The target is the molybdate ABC transporter substrate-binding protein from Helicobacter.

Target sequence: MRAFWLFLLCFLVAQAEQIQVASAANLTMALKAIRTRFLLDHPKAQIKLSFGSSGKLYAQITQGAPFDLFISADQERPLKLKEERYTPYEVKVYAKGVLVLWSATREVESLDALKGSFNHLSIANPHLAPYGKASMEVLEKLGLDQQLKSKIVQANSISQANQYVASKGADLGFSALSLMDLKNTQHYLIVPAHLYTPIKQAMVLTNQGGHKKLAKEFESFILSPEGKKILKAYGYLVEGL

Starting minibinder sequence: SEAAIRRQDREIERLKELLRNGSFSPDQNFARVLDYARELLESGKMSPAEAKEKLDALMAFLAEIEEENRERNAQ

The two are predicted to dock like this:
């Protein structure tokens, strides 16, 4: 009996505040930097990050995955969680994303690269990834969606789509500016914003996350001036938010 | 250890040289400093307080570079 209570006490101490964050894949670099900056002021906090497409993470949450904060690449899925009563908490827009077209092997100076000679174009799944949806909107606006259909290599997330280009499995690919190598100039083109629906990125606390002080503090930090400064440094648009 | 400290000092001086060469935007330089802070924290080789001290020193260095660039561009 005494050893059992000692195990419970150690377990309670070992369970010092911890959260699990479900994050859209375009945030892989930015959110790690945000977490680092946050942890320097909260050294006992534990923040586990899980990355994937917004649609897949949404489905996992509706199936009972124990996430505390959902950081989506769209507004649609956080709003749908609220409409379907998976959370009572406010949906908060934290950034606008920027779509790029890039290559590991050639300069991409204009969207005319899509009309040139190449074998494969990498795109995140438009039904699961908001950056994939935006990519298809660009192709449709340019009248290239049918023409390029046979060249598209579809990825499960924008990170995987980006990796297909980086590994030279695809010649060109749509990606997020937030995934471009900040240490070196890469061969990328910022896609003109009028060619796609603005990628308004939003987050929401889950039911369980709303009962955790750490989850609320981390959400607030992302929206803070310092969190916005980090998001801006990783290529997000944060003005007027 | 002394070898680990010297390696970190060399890494910091290489980072400062990269930041000063002026080929990158202020936002890109900030992102590099944050990435270095992440590496320090994840390495487990120093406390969060020590990692914060190095981040603060690098942020002061970035502010100095930005001021120098503003003064040069204003001429």
């Amino acid at each position: 009996m005494r050893a059992f209570w000692l195990f419970l006490l150690c377990f309670l101490v070992a369970q010092a505040e911890q959260i699990q964050v479900a994050s859209a894949a375009n945030l892989t670099m930015a959110l790690k930097a945000i977490r680092t900056r946050f942890l320097l002021d909260h050294p006992k906090a534990q923040i586990k990050l899980s990355f994937g497409s917004s649609g897949k993470l949404y489905a996992q949450i509706t199936q009972g995955a124990p996430f505390d904060l959902f950081i989506s690449a769209d507004q649609e899925r956080p709003l749908k969680l609220k409409e379907e009563r998976y959370t009572p908490y406010e949906v908060k827009v934290y950034a606008k994303g920027v779509l790029v077209l890039w290559s590991a092997t050639r300069e991409v100076e204009s969207l005319d690269a899509l009309k040139g000679s190449f074998n494969h174009l990498s795109i995140a799944n438009p039904h699961l990834a908001p950056y994939g949806k935006a990519s298809m909107e660009v192709l449709e606006k340019l009248g290239l969606d049918q023409q390029l259909k046979s060249k598209i290599v579809q990825a499960n997330s924008i990170s995987q789509a980006n990796q297909y280009v980086a590994s030279k499995g695809a010649d060109l690919g749509f990606s997020a500016l937030s995934l471009m190598d900040l240490k070196n100039t890469q061969h990328y083109l910022i896609v003109p914003a009028h060619l796609y629906t603005p990628i308004k990125q939003a987050m929401v606390l889950t039911n369980q996350g709303g009962h955790k002080k750490l989850a609320k503090e981390f959400e607030s930090f992302i929206l803070s001036p310092e969190g916005k400064k980090i998001l801006k440094a990783y290529g997000y648009l944060v003005e007027g938010l | 250890s002394e070898a680990a400290i010297r390696r970190q000092d060399r890494e910091i001086e290489r980072l400062k040289e990269l930041l000063r060469n002026g080929s990158f935007s202020p936002d890109q330089n900030f992102a590099r400093v944050l990435d270095y802070a992440r590496e320090l924290l994840e390495s487990g080789k120093m406390s969060p307080a020590e990692a914060k001290e190095k981040l603060d020193a690098l942020m002061a260095f970035l502010a100095e570079i930005e001021e120098e660039n503003r003064e040069r561009n204003a001429q």

All structures and outcomes described here are computed predictions, not laboratory measurements.

What happens when the binder's Phe30 changes to Glu and Met59 to Gln? The design is predicted to impair binding severely and cannot be placed reliably on the target. In the starting baseline, Phe30 on helix 2 rests against the target's Lys229, Ile230 and Ala233, while Met59 on helix 3 only grazes Lys229. A charge probably suits that largely nonpolar patch poorly, though neither change is isolated.

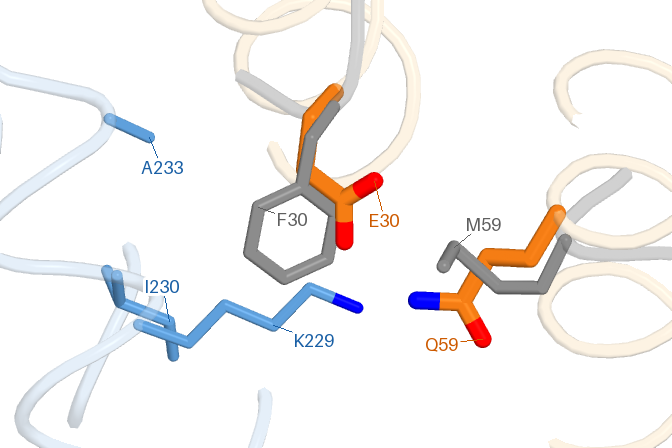
Phe30 to Glu and Met59 to Gln, with old side chains gray, new ones orange, and target Lys229, Ile230 and Ala233 blue. Here and below, any dashes link polar atoms that lie close in one sampled model; only those that persist from model to model count as bonds in the text.

How does changing the binder's loop residue Phe24 to Pro turn out? The calculation strongly disfavors it. Phe24 lies against target Lys183, and with proline no dependable complex emerges. Proline's restricted backbone may reshape the loop.

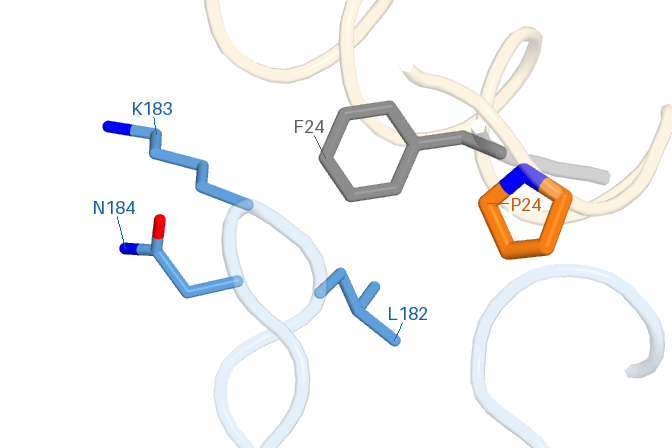
Phe24 to Pro, overlaid on the baseline pose, beside target Leu182, Lys183 and Asn184.

What if Phe30 and Asp35, both on the binder's helix 2, change to Trp? Binding is predicted to weaken greatly, again without a reliable placement. Trp35 cannot keep aspartate's salt bridge to target Lys183, and Trp30 may be too bulky for phenylalanine's site. Either could be responsible.

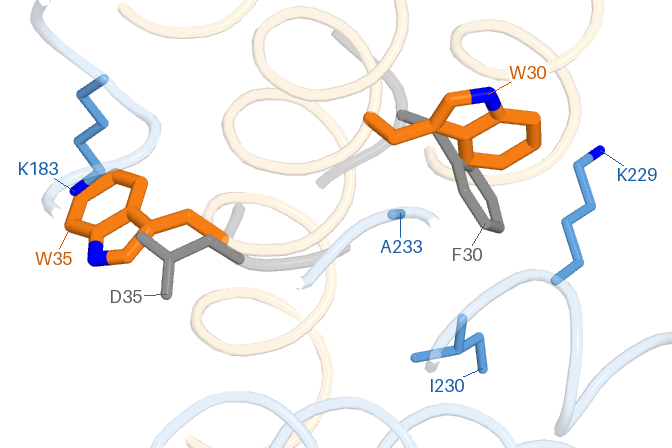
Phe30 to Trp and Asp35 to Trp, overlaid on the baseline pose, with target Lys183, Lys229, Ile230 and Ala233.

What follows from changing the binder's Ala31 to Arg and Met59 to Phe? This pair is predicted to improve binding and becomes the baseline. On helix 2, Arg31 keeps alanine's contacts with target Leu182 and Tyr234, adds Ala233, and hydrogen-bonds to the backbone of Met180. Phe59 settles against target Arg37 and Leu40. Elsewhere, binder Glu66 gains a salt bridge to target Lys229, while binder Glu42 loses one to target Arg35. Both larger side chains plausibly fill unused space, but the credit cannot be divided.

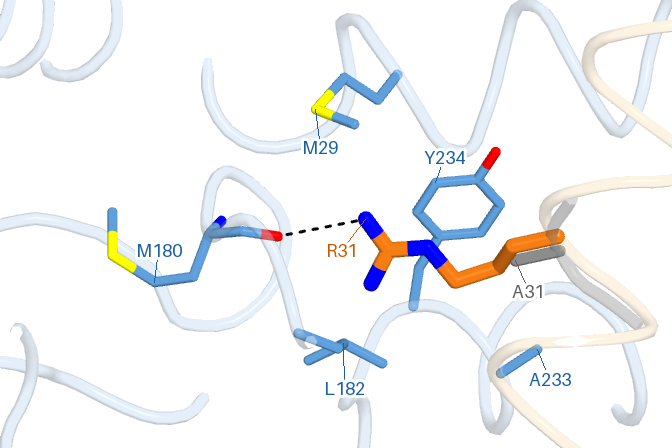
Ala31 to Arg, among target Met29, Met180, Leu182, Ala233 and Tyr234.

How does the binder respond to changing Gln28, on helix 2, to Asn? The design is predicted to weaken binding sharply. Asn28 still touches target Leu182 but loses glutamine's hydrogen bond to its backbone. In this pose, an amide one carbon shorter apparently cannot reach.

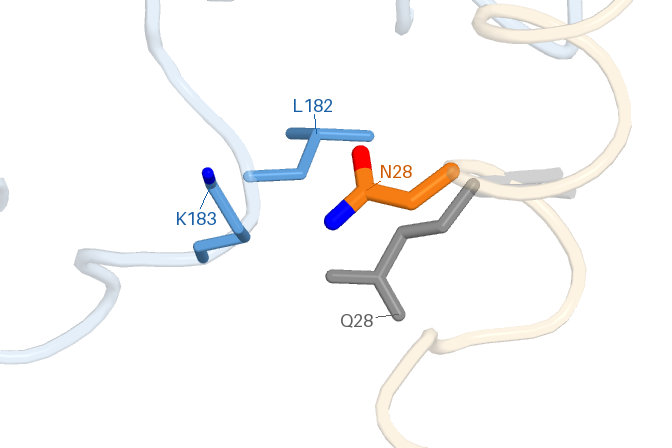
Gln28 to Asn, beside target Leu182 and Lys183.

What comes of changing the binder's Arg31 to Lys? It is disfavored by the calculation. Lys31 retains contact with target Tyr234 but gives up Leu182, Ala233 and the Met180 hydrogen bond, and binder Gln28 also leaves target Leu182. Positive charge alone seems a poor substitute for arginine's broad contact.

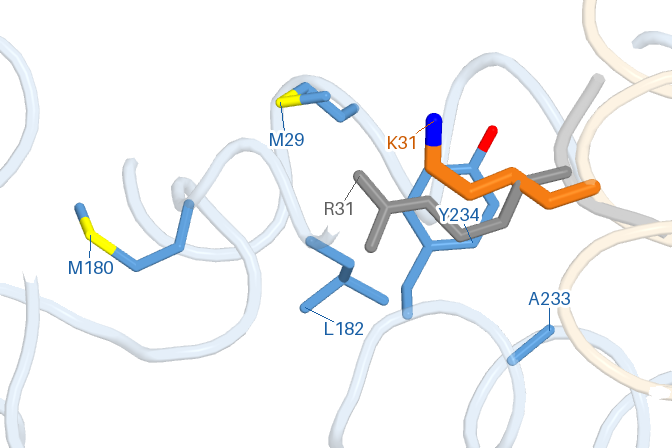
Arg31 to Lys, with target Met180, Leu182, Ala233 and Tyr234.

On the binder's helix 3, what do Lys52 to Ala and Phe59 to Leu do together? They are predicted to impair binding greatly. Position 52 trades a salt bridge with target Asp41 for nonpolar contact with Leu39 and Leu40. Leu59 only brushes target Arg37, whereas the ring covered Arg37 and Leu40. Both losses may contribute.

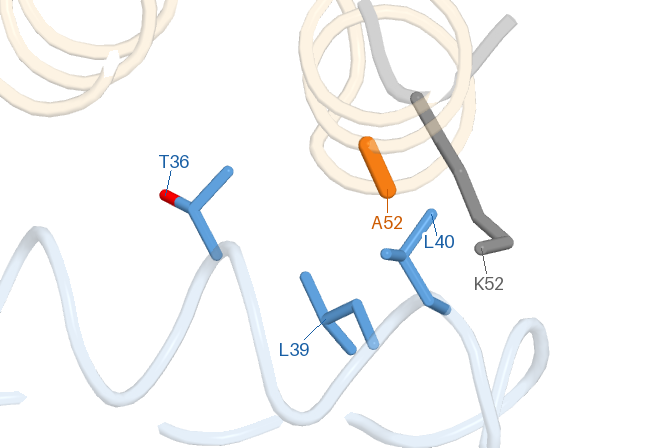
Lys52 to Ala, with the old binder overlaid on the new pose near target Thr36, Leu39 and Leu40.

Where does a design with Arg31 to Leu and Leu34 to Met, both on helix 2, stand? Predicted binding is about the same, and the baseline stays. Leu31 lacks the hydrogen bond to target Met180 but touches Leu182, Lys183, Ala233 and Tyr234. Met34 keeps target Ala33 and exchanges Ile230 for Thr36. Binder Gln28 loses its backbone bond, while binder Arg32 gains one to target Lys183. The new packing and bond may offset the losses.

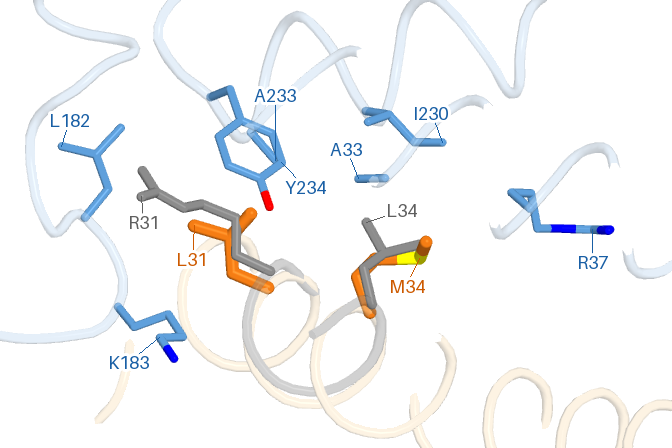
Arg31 to Leu and Leu34 to Met, with target Ala33, Leu182, Lys183, Ile230, Ala233 and Tyr234.

What about changing the binder's loop residue Asp27 to Glu, along with Phe30 to Asp? The calculation heavily disfavors this design. Glu27 preserves contact with target Ala233, but Asp30 merely skims Lys229 and Ala233 and loses Ile230. Binder Leu34, Leu55 and Phe59 shed contacts too. A short, charged group in place of the ring is the likelier cause, though it is not tested alone.

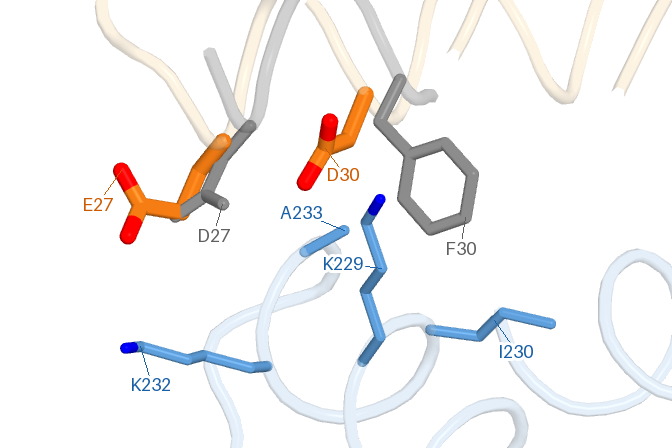
Phe30 to Asp and Asp27 to Glu, near target Lys229, Ile230, Lys232 and Ala233.

What is the effect of changing the binder's Phe30 to His? Binding is predicted to weaken drastically, and the binder finds no trustworthy position. Histidine is aromatic but smaller and more polar, which suggests that the target patch of Lys229, Ile230 and Ala233 needs a well-fitting hydrophobic partner.

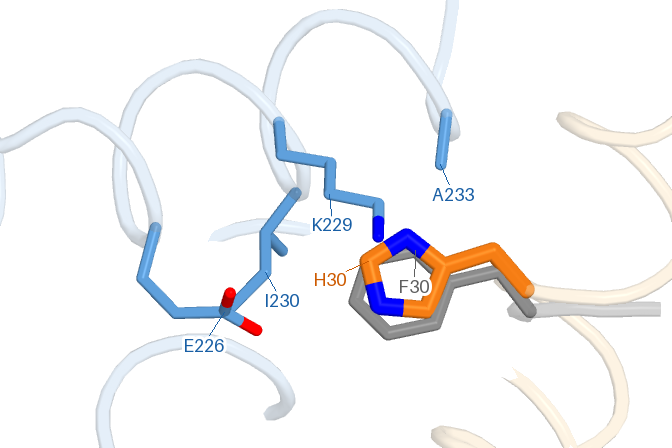
Phe30 to His, with target Glu226, Lys229, Ile230 and Ala233.

How does the binder's Phe59 to Leu fare by itself? It is predicted to impair binding. Leu59 holds neither target Arg37 nor Leu40, presumably lacking the ring's reach, and binder Glu66 loses its salt bridge to target Lys229. The setback is smaller than when Lys52 to Ala accompanied it, implying that Lys52 also contributes.

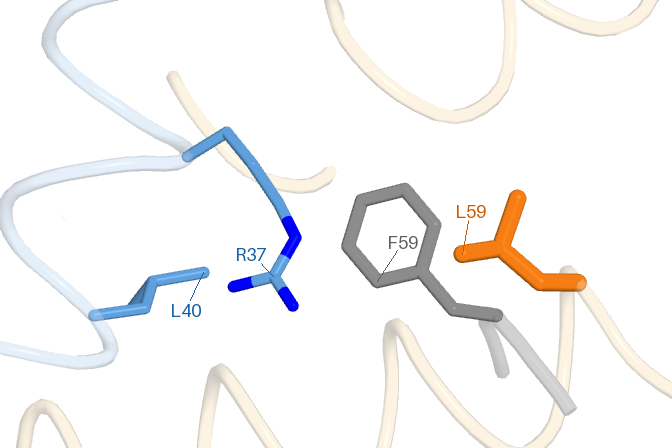
Phe59 to Leu, beside target Arg37 and Leu40.

What happens when Arg38, on the binder's helix 2, changes to Leu? This design is strongly disfavored by the calculation. The residue's contact moves from target Thr36 to Lys32, and binder Phe24, Gln28 and Leu34 lose interactions, including the hydrogen bond to target Leu182. Arginine's long, polar side chain may help seat the whole helix.

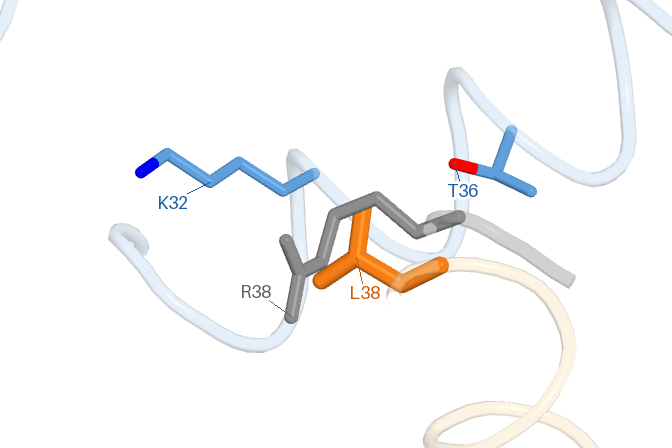
Arg38 to Leu, near target Lys32 and Thr36.

What does changing Gln8 to Leu on the binder's helix 1 do? It is predicted to strengthen binding and joins the baseline. Neither residue makes lasting contact with the target. Elsewhere, binder Arg38 gains target Lys32, and binder Ala51 and Lys52 gain target Leu40, while binder Phe24, Phe30 and Leu34 lose target Lys183, Ile230 and Ala33, respectively. These mixed shifts do not explain the gain.

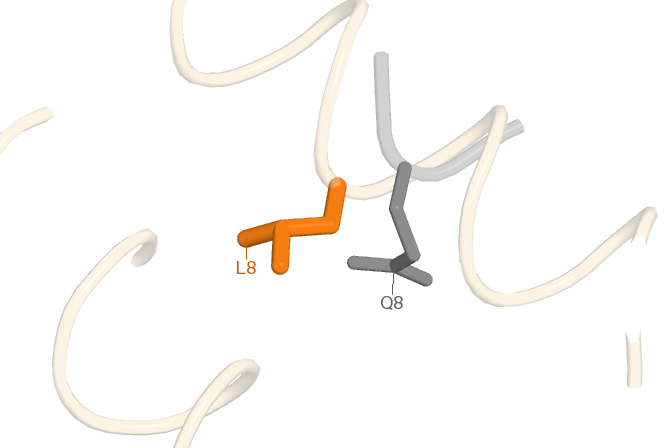
Gln8 to Leu, with the old binder overlaid on the new pose and no target residue near enough to draw.

With Leu8 in place, how does the binder's Gln28 to Asn compare? Predicted binding is essentially unchanged, so Gln28 stays. Both residues simply touch target Leu182. Glutamine makes no backbone hydrogen bond in this baseline, which may be why the same shortening is no longer costly.

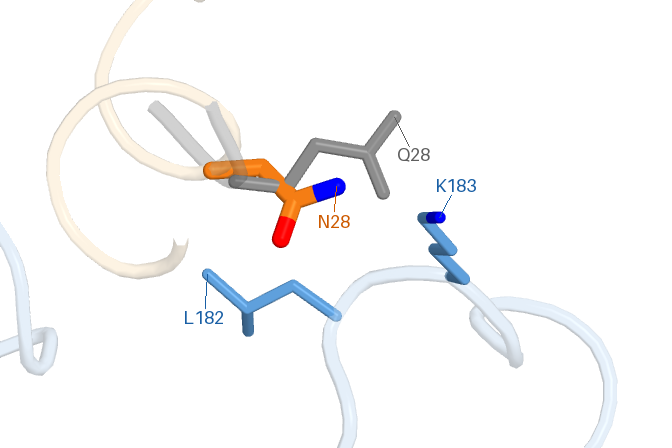
Gln28 to Asn, next to target Leu182 and Lys183.

What results from changing the binder's Arg31 to Leu and Phe59 to Lys? The pair is predicted to weaken binding severely, and the binder sits differently. Leu31 retains only target Tyr234, while Lys59 keeps none of the ring's contacts with target Arg37, Glu226, Lys229 and Ile230. Leu31 was tolerated in another combination, so suspicion falls on placing lysine between positively charged target residues, but neither change is isolated.

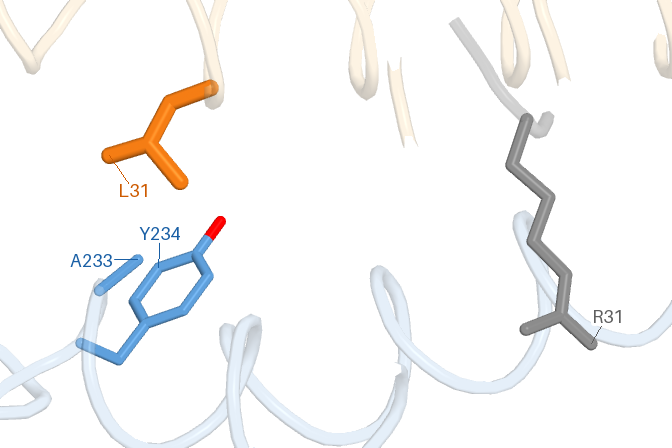
Arg31 to Leu, with the old binder overlaid on the new pose beside target Ala233 and Tyr234.

The best design carries Gln8 to Leu, Ala31 to Arg and Met59 to Phe. It is predicted to bind far better than the start, with a confidently modelled interface.

Final sequence: SEAAIRRLDREIERLKELLRNGSFSPDQNFRRVLDYARELLESGKMSPAEAKEKLDALFAFLAEIEEENRERNAQ

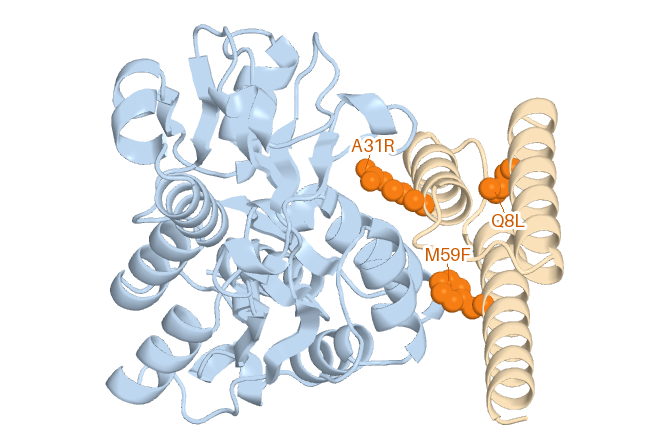
The final complex, with the target pale blue, the binder pale orange, and side chains that differ from the start as orange spheres.

The predictions favor a binder that holds this target through helices 2 and 3. On helix 2, they favor Phe30 against target Lys229 and Ala233, and Arg38 against target Lys32 and Thr36. Position 31 does best covering target Leu182 and Tyr234: arginine also bonds to the Met180 backbone, though leucine paired with Met34 does about as well. Gln28's length seems to matter when it reaches the target backbone.

On helix 3, they favor Phe59's large ring between target Arg37 and Ile230, nonpolar contact around target Leu40, and salt bridges from binder Lys52, Asp56 and Glu66 to target Asp41, Arg37 and Lys229, respectively, although positions 56 and 66 are untested. Leu8 is favored away from the interface, for unclear reasons.

The calculations argue against His30, Lys31, Leu38, Leu59 and Pro24 in the binder. Judging only from paired changes, they also disfavor an acid or tryptophan at 30, Trp35, Ala52 and Lys59.